How do you hold on to a surface where oily side chains sit among acidic ones, and where the backbone has hydrogen bonds of its own to satisfy? Covering the oily parts pays, but any polar group stripped of water needs a new partner. That was the problem posed by this strand-rich site on immunity protein 42 of a polymorphic toxin system from Pseudomonadota. Every structure and binding effect here was computed, and none was measured.

The target: MIIGDDFLKIAFQIEFIISDYSSPSGMFNFVINEKLIPGESVAIDLYVAISSLKDSICNELIERTPDIGNVDLDELDFSEGAPEGIIWLDTGVAEISGRGYWFYLGFNGDEERLIFTKDAGKSYQESRYVRGTIKRLIDNLPNSDELEIIKRNDIVLLTDLKNI

The starting minibinder, 65 residues long: SDDGRPIRVYEADLIKSDDGQIATIIQHFKYMDEYGETNEEDPIRVRTLVYKLKNGIYHRIPVNN

In silico complex, binder last:
């Protein structure tokens, strides 16, 4: 399933593929400007990734986080973790963060800055959205226990939500 | 949480429409063997996910192998 924008400016991709582990596992990607990030990986623990992202950000944290404005990315110091005014969007899994894919959120009035690296902080990129976009998408992520695999002849056909 | 998994996921292929929307997303994954390797010559170990955009929503479509 893909959760987010229909031009793939910002979304998440989630696919439940492996049901015989103790935790639902499969694909988990950020989708940023038509790119899946990390995109290429081994299976991700979906319970850990989704719960870690949901726990990384709340309305109280956003309200107490000062704006960074339009400061250039090269003026931000990530060498000791997220700098002042930056929220770390912790994916909680080595298959993402241990491979050097790190995600951060900063604010500029009515917009927000999704700041990310694909190379363990050697270089950073950003994409800008309407304030509240990332929090809303993370809130809309299904919990891993709401996912099911639909199979035909032992072939995975679909990841879907359990019937309510 | 960083234990080896039986699958490897590959970067997706994106097919754009004339207006720049992503009309189709194609993503592959392969089952790993007991050595953590994939076998590209074994088609039962290769799976494809295809999404098509219809009315502002990405619908997963069946793929025949």
């Amino acid at each position: 399933m893909i959760i987010g924008d229909d031009f793939l400016k910002i979304a998440f991709q989630i696919e439940f593929i492996i049901s015989d582990y103790s935790s639902p596992s499969g694909m988990f990607n950020f989708v940023i400007n038509e790119k899946l990030i990390p995109g290429e990986s081994v299976a991700i623990d979906l319970y850990v990734a989704i719960s870690s992202l949901k726990d990384s950000i709340c309305n109280e944290l956003i309200e107490r986080t000062p704006d960074i404005g339009n400061v250039d990315l090269d003026e931000l110091d990530f060498s000791e973790g997220a700098p002042e005014g930056i929220i770390w969007l912790d994916t909680g899994v080595a298959e993402i963060s241990g491979r050097g894919y790190w995600f951060y959120l900063g604010f500029n009035g009515d917009e927000e800055r999704l700041i990310f690296t694909k190379d363990a902080g050697k270089s950073y990129q950003e994409s800008r959205y309407v304030r509240g976009t990332i929090k809303r998408l993370i809130d809309n992520l299904p919990n891993s226990d709401e996912l099911e695999i639909i199979k035909r002849n032992d072939i995975v056909l679909l990841t879907d939500l359990k019937n309510i | 949480s960083d234990d080896g998994r039986p699958i490897r996921v590959y970067e997706a292929d994106l097919i754009k429409s004339d207006d720049g929307q992503i009309a189709t997303i194609i993503q592959h994954f392969k089952y790993m063997d007991e050595y953590g390797e994939t076998n590209e010559e074994d088609p039962i170990r290769v799976r494809t996910l295809v999404y098509k955009l219809k009315n502002g929503i990405y619908h997963r479509i069946p793929v025949n192998n």

At the outset, binder I7, V9 and F29 lay against the patch formed by target I17 and M27, while binder K16 and R60 formed salt bridges with target E34 and E15, respectively. Each design added mutations to the running best binder.

## Design 1: M32L+R60Q

The M32L+R60Q variant looked, in prediction, like a better binder than the start. On the binder's fourth strand, glutamine replaced arginine's salt bridge to target E15 with a hydrogen bond, stayed against target L158 and lost a hydrogen bond to the target's L157 backbone. Binder loop residue 32 made no lasting contact before or after. These contacts did not explain the gain, but both mutations went forward.

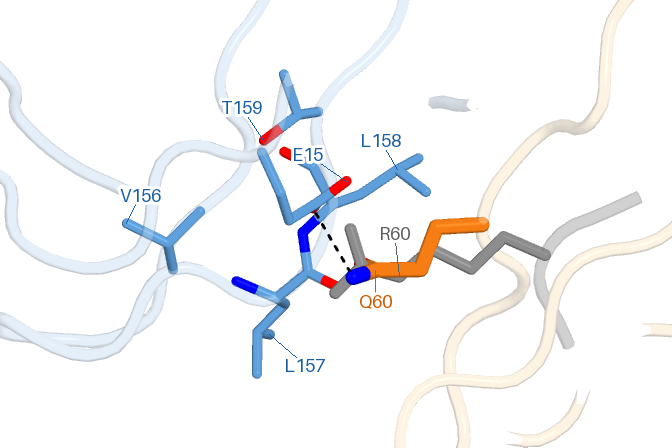
R60Q beside target E15, L157 and L158, with the old side chain gray, the new one orange and target residues blue. Dashes in these pictures mark polar contacts in a single prediction; a bond that most other predictions lack is treated as absent in the text.

## Design 2: V9M+I44K

With V9M+I44K installed, the binder was predicted to be far inferior. Its first-strand V9 had rested on target M27 and G39, and its loop residue I44 on target I155. The variant could not be placed reliably. Perhaps methionine was too long, or lysine too polar for an oily neighbour.

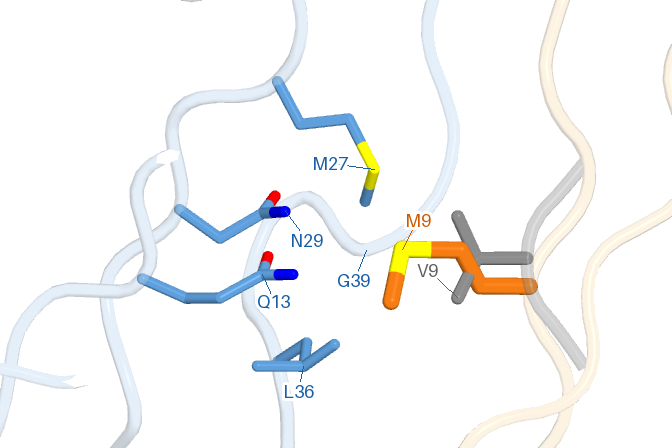
V9M among target Q13, M27, N29, L36 and G39.

## Design 3: I25W+I57H

The prediction for I25W+I57H was that binding would probably be compromised. Binder I25, on the second strand, had lain against target I2 and L8, while fourth-strand I57 only grazed the target's first residues and L161. No dependable pose emerged, so crowding by the bulky tryptophan remained a guess.

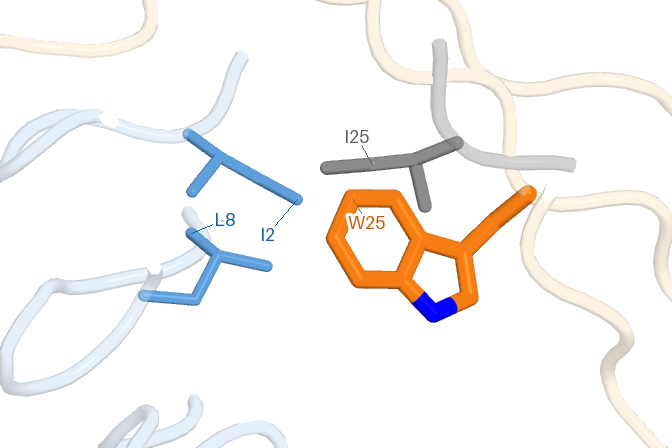
I25W laid onto the earlier pose, beside target I2 and L8.

## Design 4: F29L+L49I

With F29L+L49I, the modelled binder appeared to bind much less tightly. Its second-strand F29 had covered target I17 and M27, and its third-strand L49 had leaned on target E15. Both positions stayed hydrophobic, yet the variant found no convincing placement, suggesting that shape mattered at one or both.

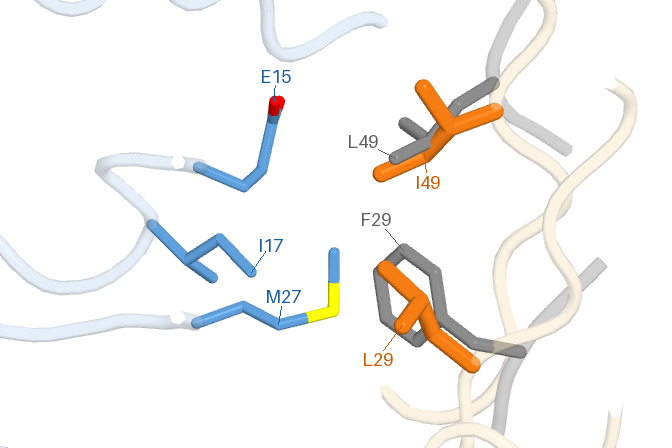
F29L+L49I with target E15, I17 and M27.

## Design 5: I7M+I57Y

The I7M+I57Y variant looked far worse than the running best in the calculation. Binder I7, on the first strand, had nestled among target I17, M27, V42 and A43, pairing its backbone with target S41. Binder I57 had made only glancing contact. The new pose was uncertain; flexible methionine may have fitted poorly, or tyrosine may have lacked room.

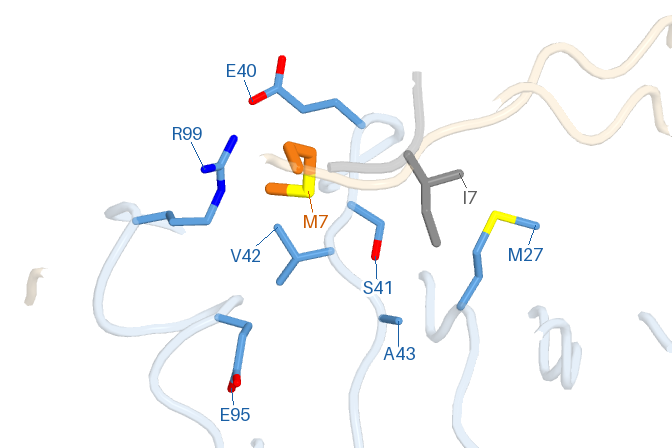
I7M laid onto the earlier pose, near target M27, S41, V42 and A43.

## Design 6: Y31A+Y58F

With Y31A+Y58F in place, a far inferior binder was expected. Binder Y31, on the second strand, had touched target I18. Binder Y58, on the fourth, had contacted target I2, D6 and L8 and hydrogen-bonded to the I2 and D6 backbones. The variant had no trustworthy pose, and either the missing ring at 31 or the missing hydroxyl at 58 could have been responsible.

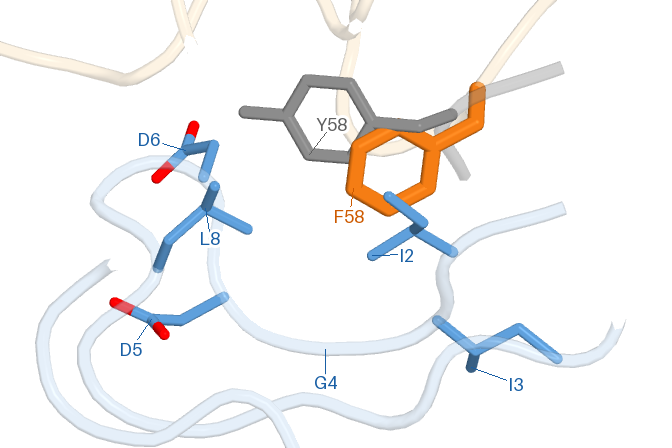
Y58F laid onto the earlier pose, near target I2, D6 and L8.

## Design 7: K16Q+F29I

If K16Q+F29I were made, the prediction ran, binding would probably suffer. The binder adopted a different pose. Its first-strand residue 16 left the salt bridge with target E34 to pair backbones with target I155 and touch L157, while its residue 29 moved from target I17 and M27 to L8. Losing a charge and a ring together plausibly unseated the earlier arrangement.

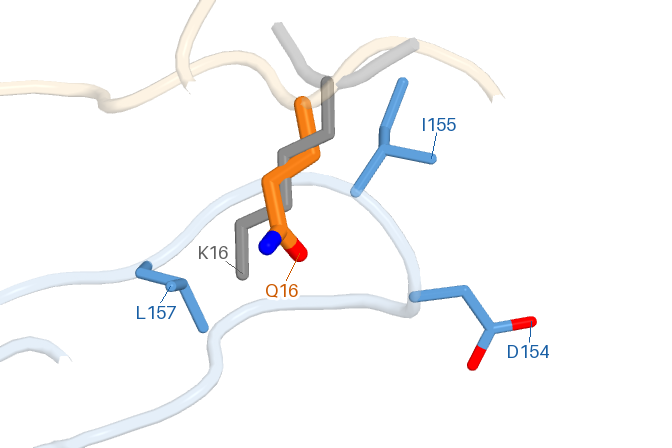
K16Q near target D154, I155 and L157, with the old binder laid onto the new pose.

## Design 8: G4D+Q60K

With G4D+Q60K, the modelled binder appeared to bind about as tightly. Its loop residue 4 still only brushed target V42. Lysine made a salt bridge with target E15 and a hydrogen bond to the target's T159 backbone, but hydrogen bonds to target I2 and D160 vanished elsewhere. Gains and losses may have cancelled, and design 1 remained the running best.

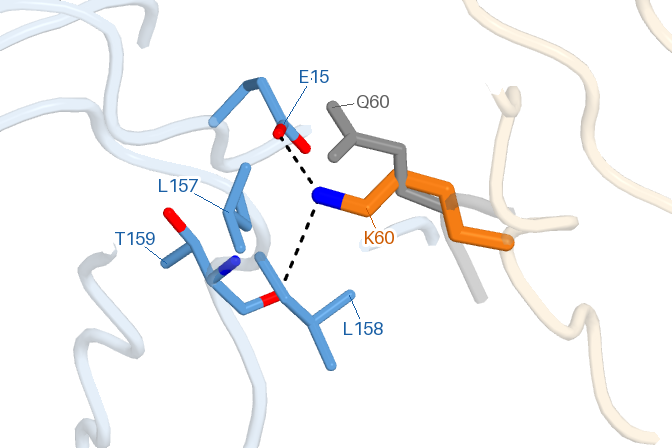
Q60K with target E15, L157, L158 and T159.

## Design 9: L49T+L53F

The L49T+L53F variant looked like a much worse binder in prediction. These third-strand leucines had rested against target E15 and D6, respectively, and without them no reliable pose was found. Threonine offered less oily surface and phenylalanine demanded more space, so either might have spoiled the fit.

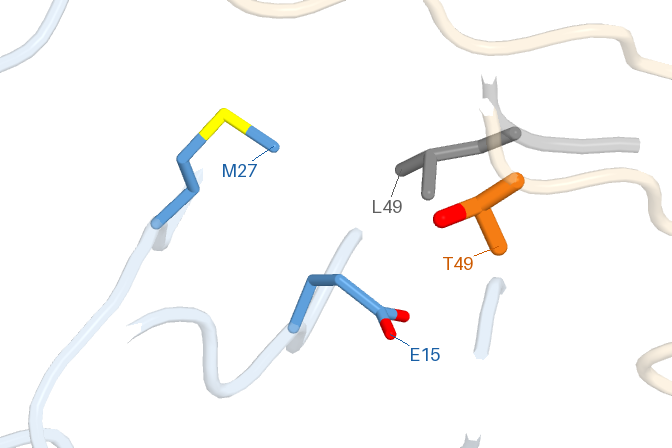
L49T laid onto the earlier pose, beside target E15 and M27.

## Design 10: Q60R+N64D

With Q60R+N64D installed, the binder was predicted to be inferior. Arginine recovered its salt bridge with target E15 and its bond to the target's L157 backbone, while binder loop residue 64 had no stable contact either way. Together with design 1, this hinted that glutamine suited position 60 better, perhaps because charges are costly to dehydrate, though neither design isolated it.

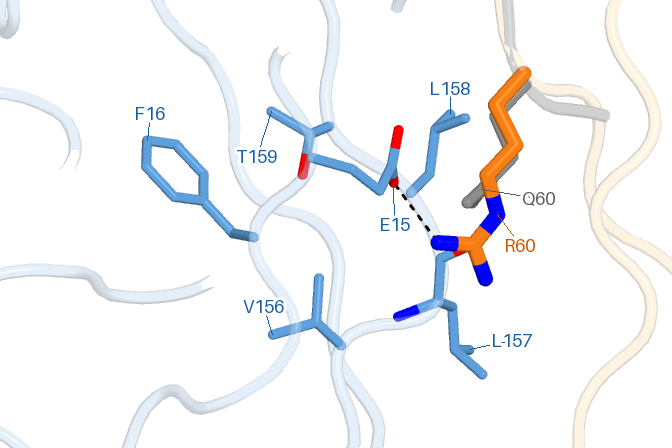
Q60R with target E15, L157 and L158.

## Design 11: G4D+I22T

If G4D+I22T were made, binding would probably be greatly improved, according to the calculation. Binder I22, on the second strand, had paired backbones with target D6 and touched target F7, L8 and E34. Threonine held no lasting contact, and the pose shifted, leaving binder D4 grazing target I17, I18 and L157. The backbone bond to target S41 passed from binder I7 to V9, and binder R8 met target V42, though close to the like-charged target R99.

The benefit plausibly came from this reseating. G4D had appeared in design 8 without a gain, but with another partner, so neither mutation could take sole credit. This became the running best.

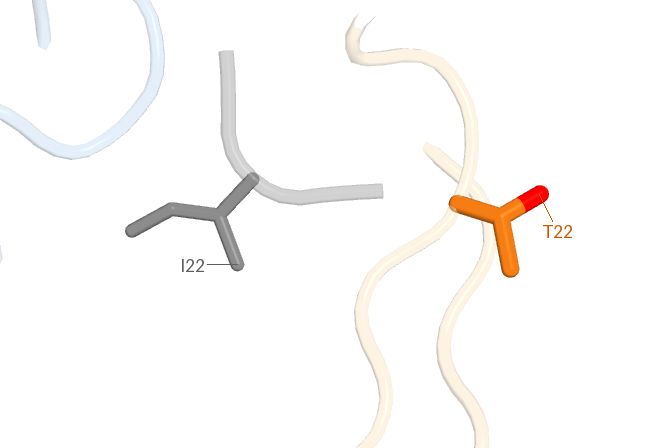
I22T with the old binder laid onto the new pose, and no target residue near enough to draw.

## Design 12: D4R+D19T

With D4R+D19T, the binder appeared in the model to hold on about as tightly. Arginine reached target L157, binder loop residue 19 remained without a steady partner, and binder K16 stopped leaning on target F7. Tolerance of a charge reversal suggested that position 4 did not need an acid. Neither mutation was kept.

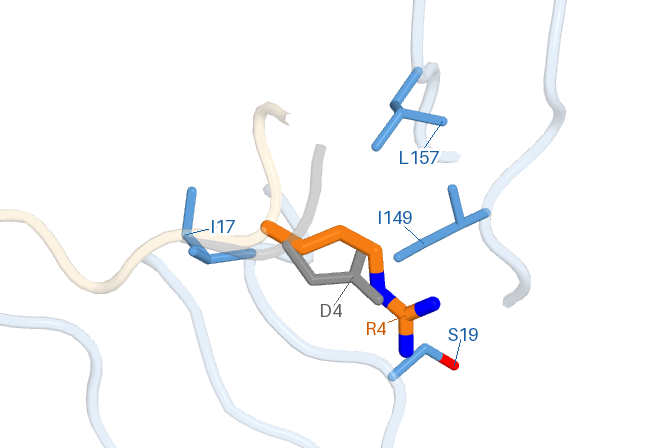
D4R near target I17, S19, I149 and L157.

## Design 13: D4L+Q60F

The D4L+Q60F variant looked worse than the running best in prediction. Leucine merely skimmed the target. Phenylalanine lay on target L157 and L158, but glutamine's hydrogen bond to the target's T159 backbone was gone, as was the backbone pairing of binder A12 with target G39. The added oily contact apparently did not repay those losses.

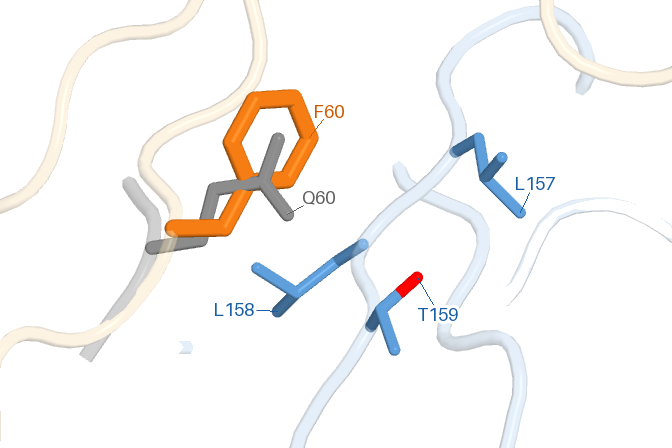
Q60F with target L157, L158 and T159.

## Design 14: K16F+Q60F

With K16F+Q60F installed, the binder was predicted to be roughly equivalent. Binder K16 had bridged to target E34 and contacted target F7 and L8. In a shifted pose, F16 met target K9 instead, and binder F60 met target Q13. The bond to target G39 was again lost, so the contacts did not readily explain the tie. The running best stood.

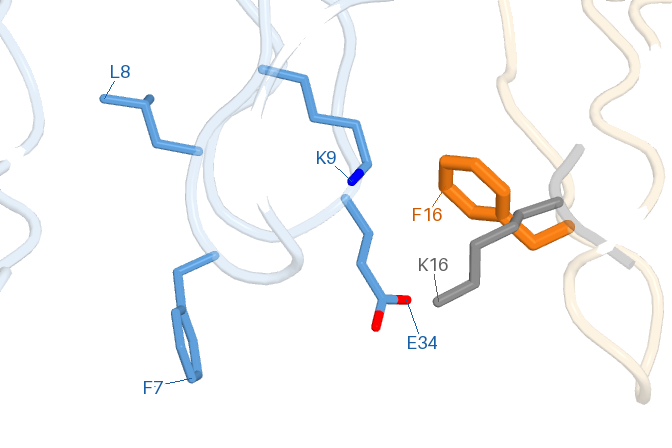
K16F with target F7, L8, K9 and E34.

## Design 15: L14G+Y51F

Were L14G+Y51F made, binding would be expected to weaken. Binder L14, on the first strand, had sat among target L8, V31, E34 and L36, whereas glycine scarcely reached L36. On the third strand, phenylalanine kept tyrosine's contact with target M1 and I2 but lacked its hydrogen bond to target Q13. The pose shifted, and either loss could have contributed.

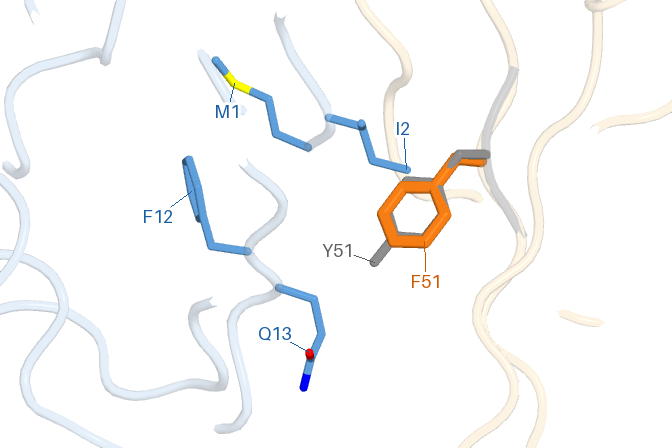
Y51F with target M1, I2, F12 and Q13.

## Design 16: D4N+E11D

With D4N+E11D, computed binding appeared about as tight as before. Binder residue 4 still brushed target I17, I18 and L157, and first-strand residue 11 still grazed target G39. Such marginal contacts probably asked little of either side chain, and the mutations were set aside.

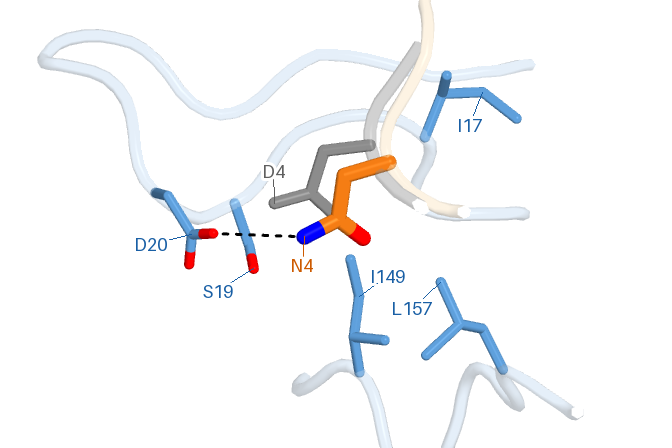
D4N near target I17, S19, D20, I149 and L157.

## Design 17: L14V+Q60V

The L14V+Q60V variant looked like a worse binder in the model. The shorter V14 kept target E34 and L36 but no longer reached L8 or V31. Binder V60 touched target L157 and T159 without glutamine's hydrogen bond, and binder A12 lost its bond to target G39. A new salt bridge from binder D4 to target K151 seemingly could not compensate.

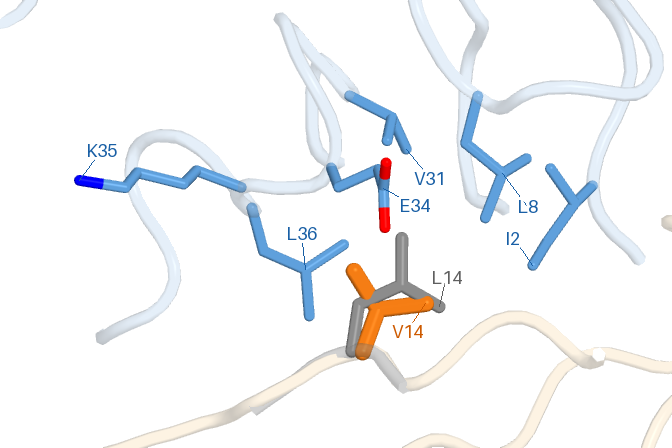
L14V among target L8, V31, E34 and L36.

## What the predictions favored

The best overall was design 11, carrying G4D+I22T+M32L+R60Q. It had a confidently modelled interface and was predicted to bind far better than the start.

Its sequence: SDDDRPIRVYEADLIKSDDGQTATIIQHFKYLDEYGETNEEDPIRVRTLVYKLKNGIYHQIPVNN

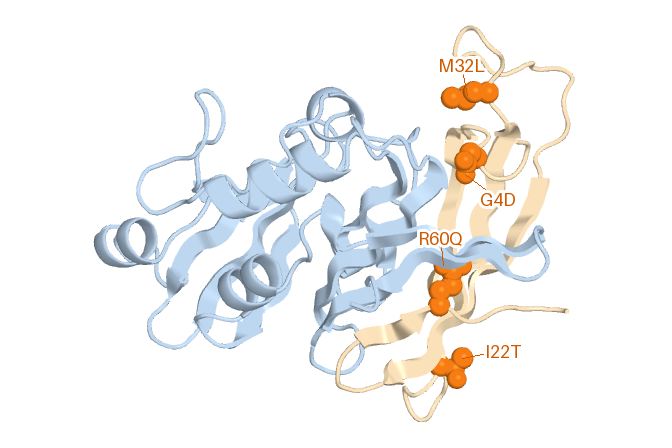
The whole final complex, with the target pale blue, the binder pale orange and side chains that differ from the start as orange spheres.

So what did this target want? Mutations came in pairs, so each lesson about a single position was an inference. The predictions favored branched hydrophobic residues along the binder's first strand: I7 and V9 over target M27, and a full-length L14 reaching target L8, V31 and L36. Backbone bonds from binder V9 and A12 to target S41 and G39 accompanied them.

They also favored tyrosines at binder positions 51 and 58, both against target I2, with Y51 hydrogen-bonding to target Q13. At binder position 60 they leaned toward neutral, hydrogen-bonding glutamine, although lysine and phenylalanine each appeared in a tie. Binder K16 paired with target E34 but seemed replaceable in one setting, position 4 accepted several polar residues, and the best pose came with a small, polar T22 that made no steady contact.

The predictions discouraged trimming binder L14, replacing F29 with an aliphatic residue, enlarging I25 and reshaping I7, V9 or L49. They also gave no reason to chase extra salt bridges on this acidic surface at the expense of close packing and backbone pairing.